# Minibinder design against L-rhamnose mutarotase

The target is L-rhamnose mutarotase from Actinomycetes.

Target sequence: MTRYCFQLQVRPDRIDEYVEAHAAVWPDMVAALADTGWHNYSLFLRRDGLLIGYVESDDLAAAQRAMAATEVNERWQAAMGGFFEDLDVPPDEGFLLLDEVFHLEDQLPATHPASTRSTPSSTSRTKDPS

Starting binder sequence: GLSEEEERRRRREQMVEMFDALEELKEEIDELGDLFSPEEKREIKKILQRIQFYFFMMFFHGPPGSGEFIEAIKALLEALAKIIKKKKKQ

Structure prediction before any mutation:
Amino acid sequence: MTRYCFQLQVRPDRIDEYVEAHAAVWPDMVAALADTGWHNYSLFLRRDGLLIGYVESDDLAAAQRAMAATEVNERWQAAMGGFFEDLDVPPDEGFLLLDEVFHLEDQLPATHPASTRSTPSSTSRTKDPS
Amino acid sequence: GLSEEEERRRRREQMVEMFDALEELKEEIDELGDLFSPEEKREIKKILQRIQFYFFMMFFHGPPGSGEFIEAIKALLEALAKIIKKKKKQ
Repeated sequence: MTRYCFQLQVRPDRIDEYVEAHAAVWPDMVAALADTGWHNYSLFLRRDGLLIGYVESDDLAAAQRAMAATEVNERWQAAMGGFFEDLDVPPDEGFLLLDEVFHLEDQLPATHPASTRSTPSSTSRTKDPS
Repeated sequence: GLSEEEERRRRREQMVEMFDALEELKEEIDELGDLFSPEEKREIKKILQRIQFYFFMMFFHGPPGSGEFIEAIKALLEALAKIIKKKKKQ
């Protein structure tokens, strides 16, 4: 499973609204994310509106494509308008898909107890990156 | 016009088609590889990054600005296709 980290900027005058919108996400939107292959999806927000997103997926393009086909995503997009400015500058100035520069488990010896961190199934499995 | 549900279904179909079109264009870019000049590679990279920005925004975050982002993505896909088409004619 590949890890992705990205940054966005929420409009400073809309930060409280953004937080409120994500405090209790629609149950069918939550289900759609889970069903289309998004895992460990977290959003972190700095007080000035810098948003850091972290998500894991086996195939991000396939997950995005599947999400694009859902009806709930359309309703969500309609409800979530206006939190972000139009991107008039190149994305490398306003949106960054961040490079991973460290992942602890990549550097643990296979014999270390933490190198076998369990999946939700609680059985031992390999956690080594592919 | 169309009912609300029919418009939503058409929008979903358009979005899926845009993902498929992007994947096809990425394959063509890959096939052409180093035939692109450094300047062409930089332009392609910028266009791809803008498309990826819109794709991330569409899922869970909300569209940028107040406008219809589908037309913005279509324009970017067309720009990318033109660069590829021009290179293939060489």

Nothing here is measured in a lab: every structure is predicted, and each edit's effect is judged by a computed score for the interface.

## The binder's three helices

The first mutant changes Lys26 to Arg in binder helix 1, and by the score it is level with the starting design. Neither side chain keeps a steady contact with the target, and the positive charge is unchanged. The edit is not kept.

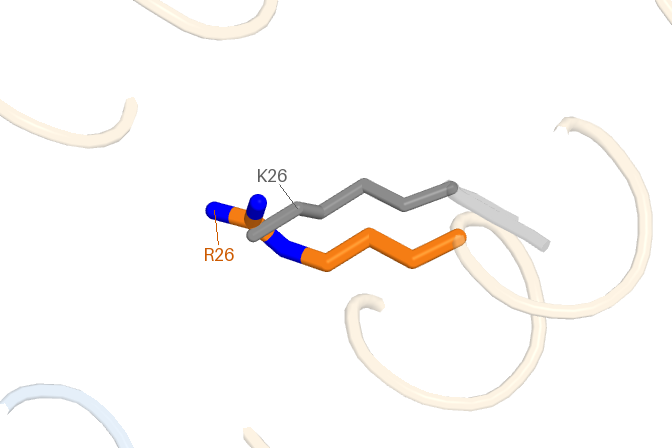
Lys26 to Arg, with no target residue near enough to draw; close-ups show the old side chain in gray, the new one in orange and target residues in blue. Here and below, any dashes link polar atoms that lie close in one sampled model; the text follows the consensus of the predictions, so the two can differ.

Phe55 to Tyr, in binder helix 2, also ties with the start. Phenylalanine only grazes target Gln64, while tyrosine, longer by a hydroxyl, packs against it. The closer contact brings no evident benefit, so Phe55 stays.

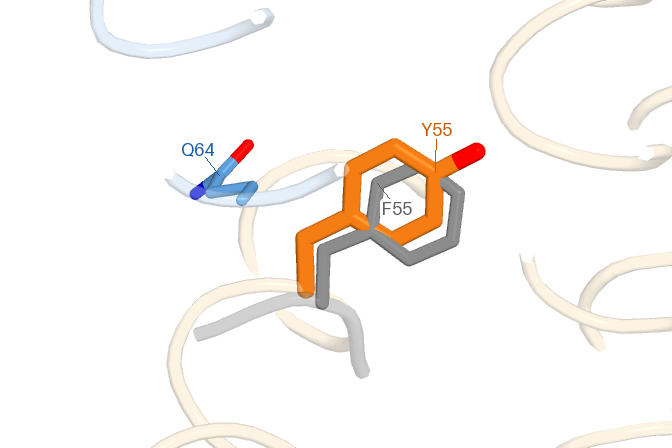
Phe55 to Tyr, shown with target Gln64.

Changing Phe69 to Ala in binder helix 3 makes no real difference. The ring's faint contact with target Gln77 disappears, as does a backbone hydrogen bond from binder Phe60 to target His22. The ring appears to add little to the interface, and the starting design remains the best so far.

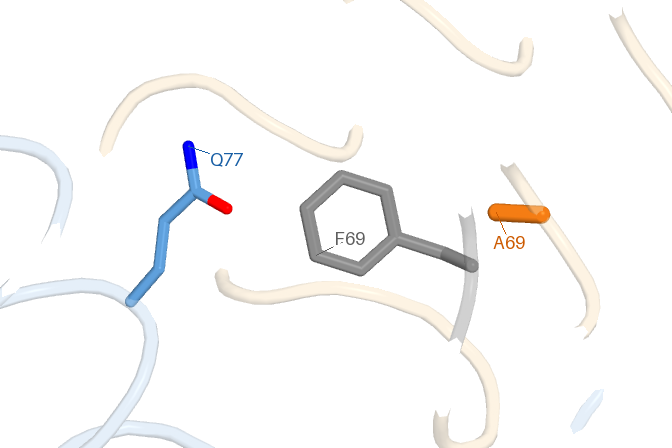
Phe69 to Ala, shown with target Gln77.

## Helices 1 and 2

A mutant combining Leu22 to Phe in binder helix 1 with Phe53 to Gln in helix 2 is superior by the score. Binder position 22 has no steady target contact with either residue. At position 53, phenylalanine lies against target Leu8 and Leu87, whereas glutamine leaves Leu8, keeps Leu87 and reaches Phe95 and Leu96. Elsewhere, binder Arg50 picks up target Leu87, the backbone of binder Met58 bonds to target Asn73, and binder Phe19 trades target Ala68 for Ala61. A flexible, polar side chain may suit these target loops better than a rigid ring, but neither edit is tested alone. Both are carried forward.

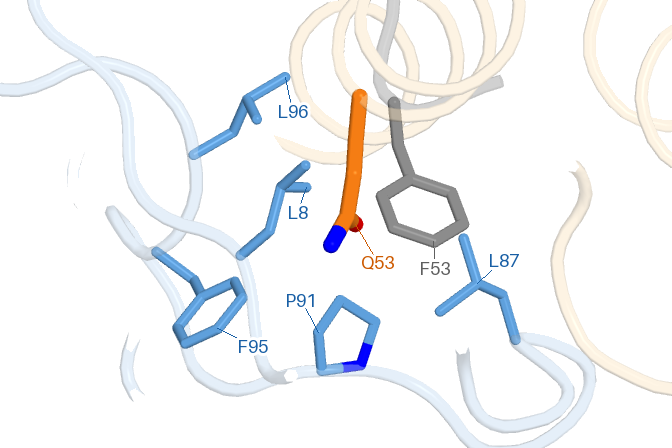
Phe53 to Gln, shown with target Leu8, Leu87, Pro91, Phe95 and Leu96.

With Arg12 to Ile in binder helix 1, the design is superior to the best so far. Arginine packs against target Glu71 and Glu74 and forms a salt bridge with Glu74. Isoleucine keeps both packing contacts and adds target Ala69. Binder Arg8, a turn away, now forms salt bridges with both glutamates, although binder His61 loses a hydrogen bond to target Tyr18. The likely gain is a division of labor, with a compact hydrophobic residue covering the alanine and its neighbor supplying the charge. Ile12 is kept.

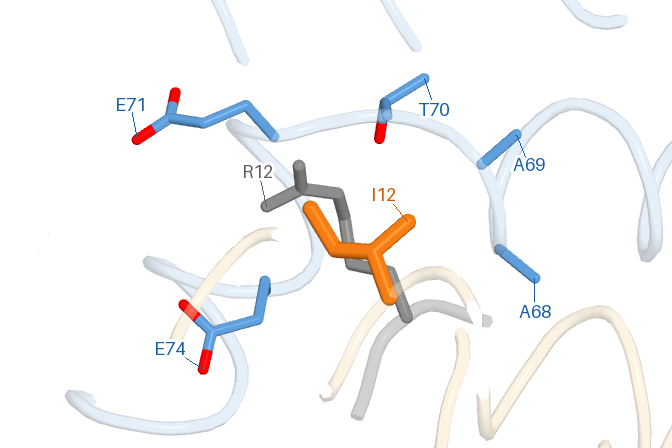
Arg12 to Ile, shown with target Ala68, Ala69, Thr70, Glu71 and Glu74.

Phe56 to Met, in binder helix 2, leaves the score about where it was. The ring contacts target Tyr4, Phe6, Leu60 and Leu97. Methionine holds on to Phe6 and Leu60 and exchanges the other two for Phe95. This largely hydrophobic patch seems to accept either nonpolar shape. Phe56 stays.

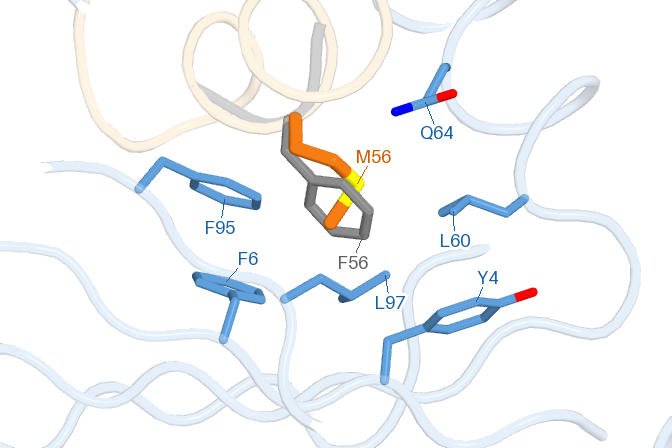
Phe56 to Met, shown with target Tyr4, Phe6, Leu60, Gln64, Phe95 and Leu97.

## The loop after helix 2 and the helices beside it

Two edits in the binder loop, Phe59 to Leu and His61 to Leu, give a mutant that is inferior by the score. Leucine at 59 retains target Gln64 and Met67 but swaps Ala68 for Trp38. His61 packs among target Phe6, Leu8, Tyr41 and Leu43 and hydrogen bonds to Tyr41, while its replacement touches only Leu8 and Phe84. Leucine has no polar side-chain atom to offer the tyrosine, which may explain the decline, though the two effects cannot be separated. Both edits are dropped.

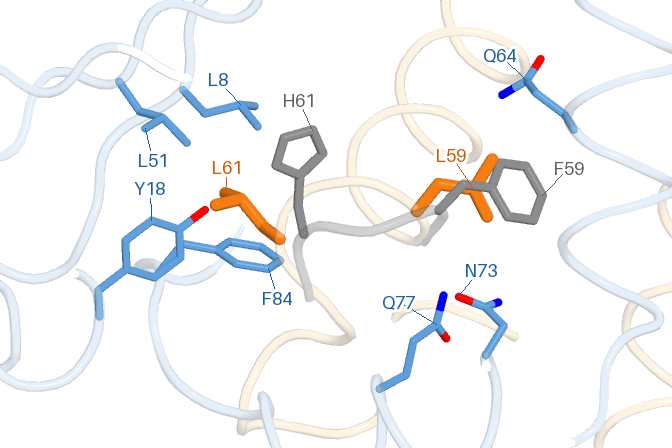
His61 to Leu and Phe59 to Leu, shown with target Leu8, Tyr18, Leu51, Gln64, Asn73, Gln77 and Phe84.

Phe19 to His, in binder helix 1, is far inferior to the best design so far. Phenylalanine rests on Ala61, Gln64 and Arg65 of a target helix. Histidine keeps the first two and hydrogen bonds to Gln64, but loses Arg65. Further along, binder Arg8 leaves target Glu71 and shifts toward Gln77 and Ala78. The larger, nonpolar ring probably helps seat helix 1 in a way that one hydrogen bond cannot replace. Phe19 stays.

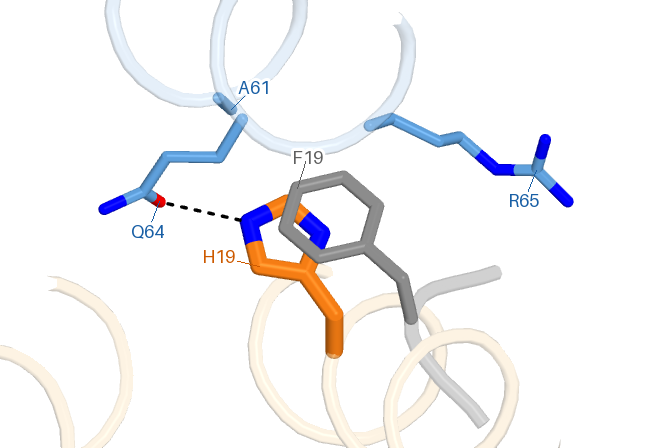
Phe19 to His, shown with target Ala61, Gln64 and Arg65.

Pairing Met58 to Leu, at the end of binder helix 2, with Glu68 to Tyr in helix 3 proves inferior by the score. The backbone of Met58 hydrogen bonds to target Asn73 and Gln77, whereas leucine in this mutant only brushes Gln77. Binder Glu68 has no steady partner, but the tyrosine packs on target Pro91. The binder shifts on the target, and its Tyr54 moves from target Leu87 to Asp92. The new aromatic contact may draw the binder out of position, but this mutant cannot show which edit is responsible. It is set aside.

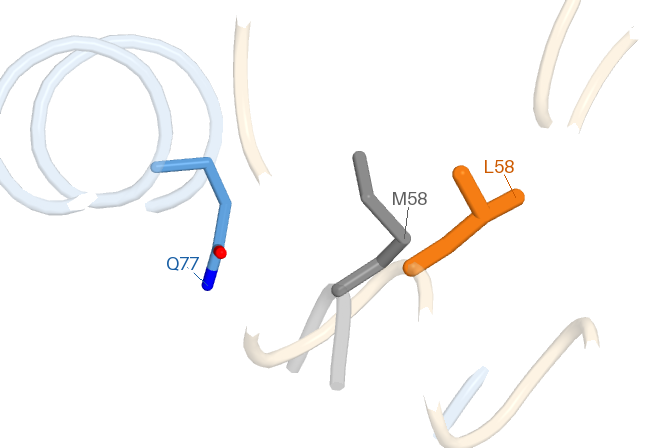
Met58 to Leu, shown with target Gln77.

The mutant with binder Met58 to Phe and Phe59 to Tyr is far inferior. Beforehand, Met58 makes its backbone bonds to target Asn73 and Gln77, and Phe59 lies against target Gln64, Met67 and Ala68. Afterward the binder has no reliably predicted placement, so there are no new contacts to compare. A bulky ring at 58 or a buried hydroxyl at 59 could be hard to accommodate, but both are conjectures. Neither edit is kept.

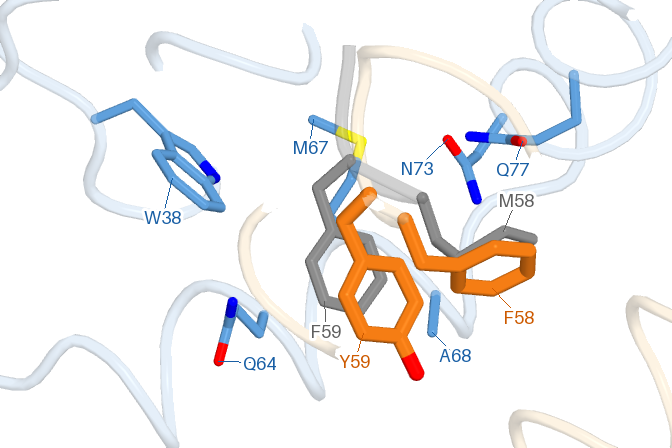
Phe59 to Tyr and Met58 to Phe, shown with target Trp38, Gln64, Met67, Ala68, Asn73 and Gln77.

Binder Met58 to Leu on its own is superior by the score. Leucine preserves the backbone bonds to target Asn73 and Gln77 and adds packing against Gln77, while binder His61 gains a backbone bond to target Trp76. The shorter, branched side chain may help settle the start of the loop. This suggests that the earlier pair suffered from binder Tyr68, alone or in combination with the leucine. Leu58 joins the best design so far.

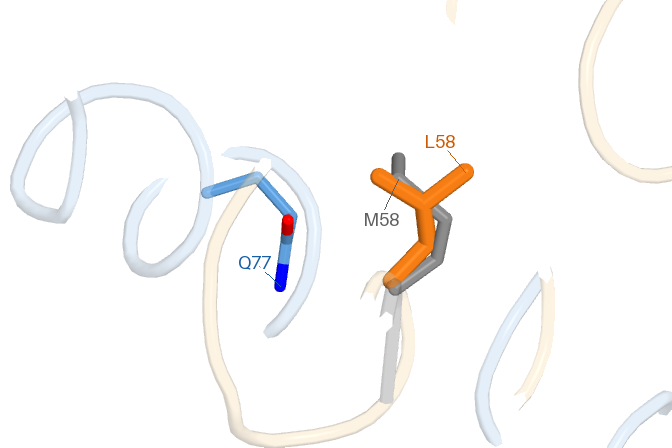
Met58 to Leu, shown with target Gln77.

## Helix 1 and other binder sites

Reverting binder Ile12 to Arg is inferior to the best design so far. Arginine restores its salt bridge with target Glu74 but loses Ala69, and binder Arg8 gives up its packing and salt bridge with target Glu71. This fits the idea that arginines at 8 and 12 compete for the same acidic patch. Ile12 stays.

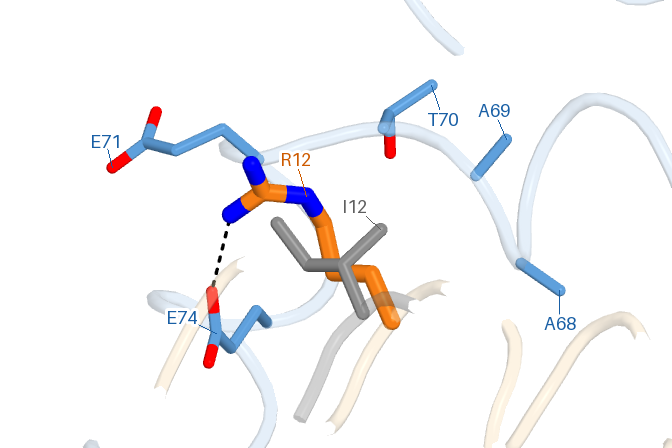
Ile12 to Arg, shown with target Ala68, Ala69, Thr70, Glu71 and Glu74.

When Ile12 to Arg comes with Gly65 to Lys in the binder loop, the mutant is far inferior by the score. Arg12 touches target Glu71 and Glu74 without a salt bridge, and Ala69 is lost. Binder Arg8 and Arg11 lose their bridges to target Glu71 and Glu74, respectively. Gly65 makes backbone-to-backbone hydrogen bonds with target Phe84 and Glu85, but lysine makes no lasting contact. Since the drop exceeds that for Arg12 alone, the lysine probably adds harm, perhaps because the pairing needs glycine's small size and backbone freedom. Both edits are discarded.

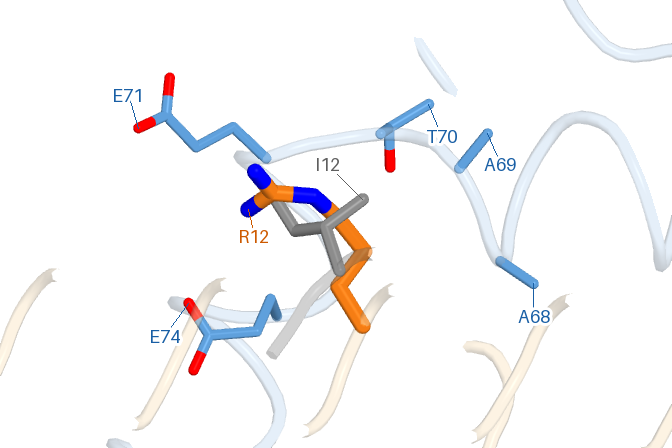
Ile12 to Arg, shown with target Ala68, Ala69, Thr70, Glu71 and Glu74.

By the score, Met15 to Lys in binder helix 1 is far inferior. Methionine covers target Ala68, whereas lysine forms a salt bridge with Glu74. Binder Arg8 loses its own bridge to that glutamate, and binder Val16 comes off target Ala68. The edit appears to spend a hydrophobic contact on a charge pairing that the binder already has. Met15 stays.

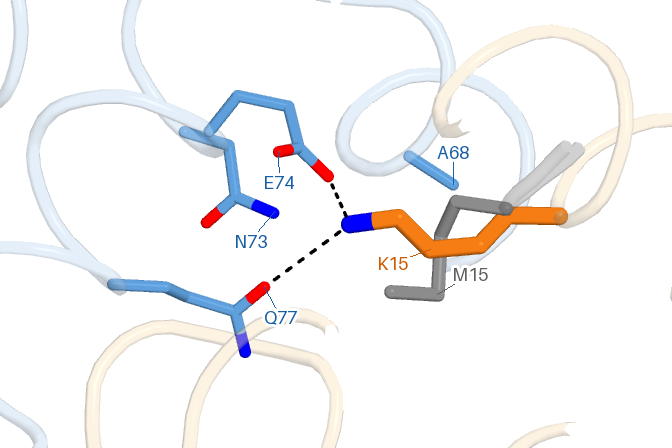
Met15 to Lys, shown with target Ala68, Asn73, Glu74 and Gln77.

Lys45 to Ala, in binder helix 2, performs on a par with the best design so far. Neither residue engages the target steadily, and new packing between binder Asp20 and target Arg65 has no apparent effect. The edit is not carried forward.

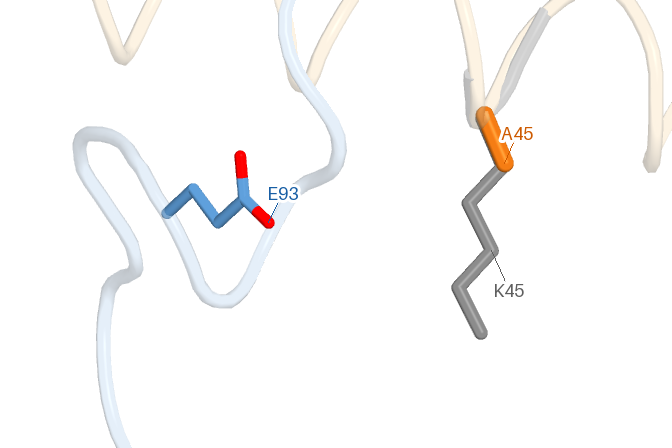
Lys45 to Ala, shown with target Glu93.

Together, Ile12 to Arg and Lys26 to Arg in binder helix 1 make a far inferior mutant. Arg12 again bridges to target Glu74 and loses Ala69. Binder Arg8 stops packing on target Glu71, and binder Arg11 loses its bridge to Glu74. Position 26 stays clear of the target, and its edit was neutral in the starting design, so the contacts do not explain why this pair fares worse than Arg12 alone. Neither edit is kept.

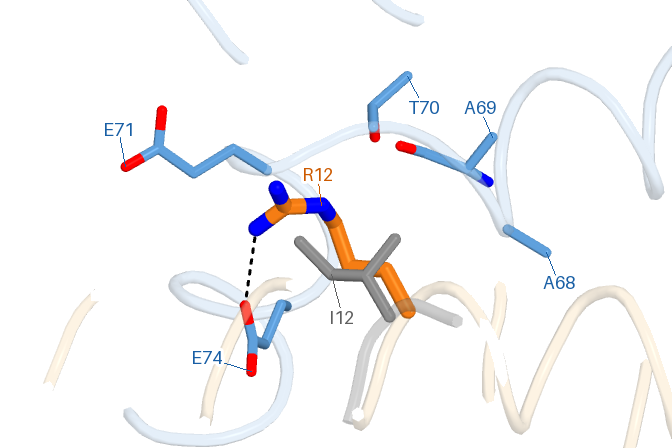
Ile12 to Arg, shown with target Ala68, Ala69, Thr70, Glu71 and Glu74.

## The pocket around binder Phe60

Phe60 to Met, in the binder loop, is inferior by the score. The ring sits among target His22, Val25, Met29, Leu33, Tyr41 and Trp76, with backbone bonds to Asn73 and Trp76. Methionine packs only on Val25, Leu33 and Tyr41, and its backbone bonds to His22 instead. Binder His61 and Gly65 also lose backbone bonds to target Trp76 and Glu85, respectively. A slender chain probably underfills a pocket that suits a broad ring. Phe60 stays.

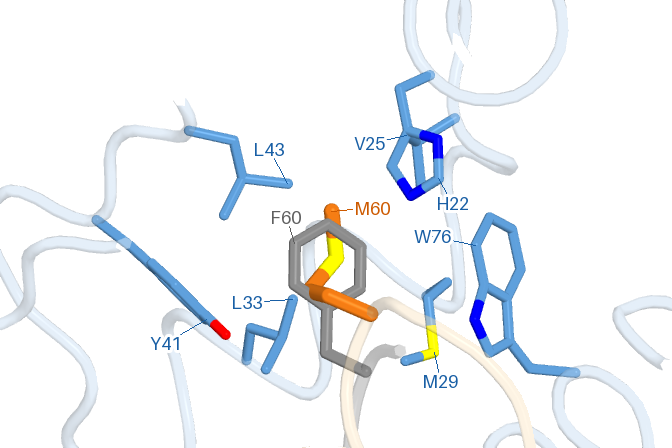
Phe60 to Met, shown with target His22, Val25, Met29, Leu33, Tyr41, Leu43 and Trp76.

A mutant carrying both Val16 to Leu in binder helix 1 and Phe60 to Met is far inferior. Valine fits against target Ala68 and Ala69, while leucine contacts Arg65 instead. Met60 touches only target Leu33, Trp38 and Tyr41, without the backbone bonds Phe60 makes, and binder Leu58 and His61 each lose one too. The fall is larger than for Met60 alone, suggesting that leucine is too long for the two alanines, though it is never tested singly. Both edits are dropped.

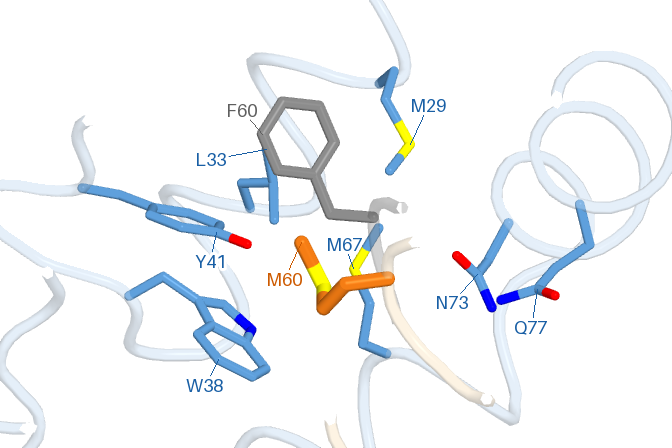
Phe60 to Met, shown with target Met29, Leu33, Trp38, Tyr41, Met67, Asn73 and Gln77.

## The complete interface

The best design overall carries Arg12 to Ile, Leu22 to Phe, Phe53 to Gln and Met58 to Leu. It is far superior to the start by the score, and its interface is predicted with confidence.

Final binder sequence: GLSEEEERRRRIEQMVEMFDAFEELKEEIDELGDLFSPEEKREIKKILQRIQQYFFMLFFHGPPGSGEFIEAIKALLEALAKIIKKKKKQ

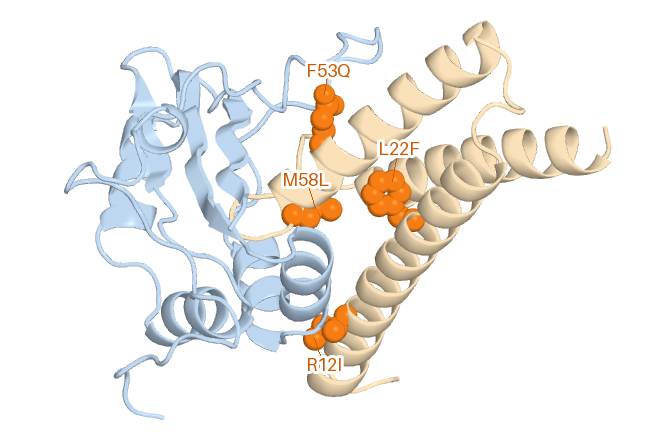
The final complex, with the target in pale blue, the binder in pale orange and the side chains that differ from the start as orange spheres.

## What the target wants

The predictions favor a loop anchored by binder Phe60, whose ring fills the pocket between target His22, Met29, Tyr41 and Trp76. Beside it, they favor leucine at binder position 58, against target Gln77. Mutants with paired edits more tentatively support keeping binder Phe59, His61 for its hydrogen bond to target Tyr41, and Gly65 for backbone pairing with target Phe84 and Glu85.

On binder helix 1, they favor nonpolar Ile12, Met15, Phe19 and probably Val16 over the target surface from Ala61 to Ala69, with binder Arg8 and Arg11 supplying the salt bridges to target Glu71 and Glu74. On helix 2, position 56 accepts phenylalanine or methionine, and Gln53 is supported only together with Phe22. The edits at binder positions 26, 45, 55 and 69 matter little on their own.

The changes to avoid, according to the predictions, are positive charge at binder position 12 or 15, a polar ring at 19, methionine at 60, and added bulk at 58 and 59 together. A new salt bridge or hydrogen bond is not expected to help here when it costs hydrophobic packing or displaces an existing pairing.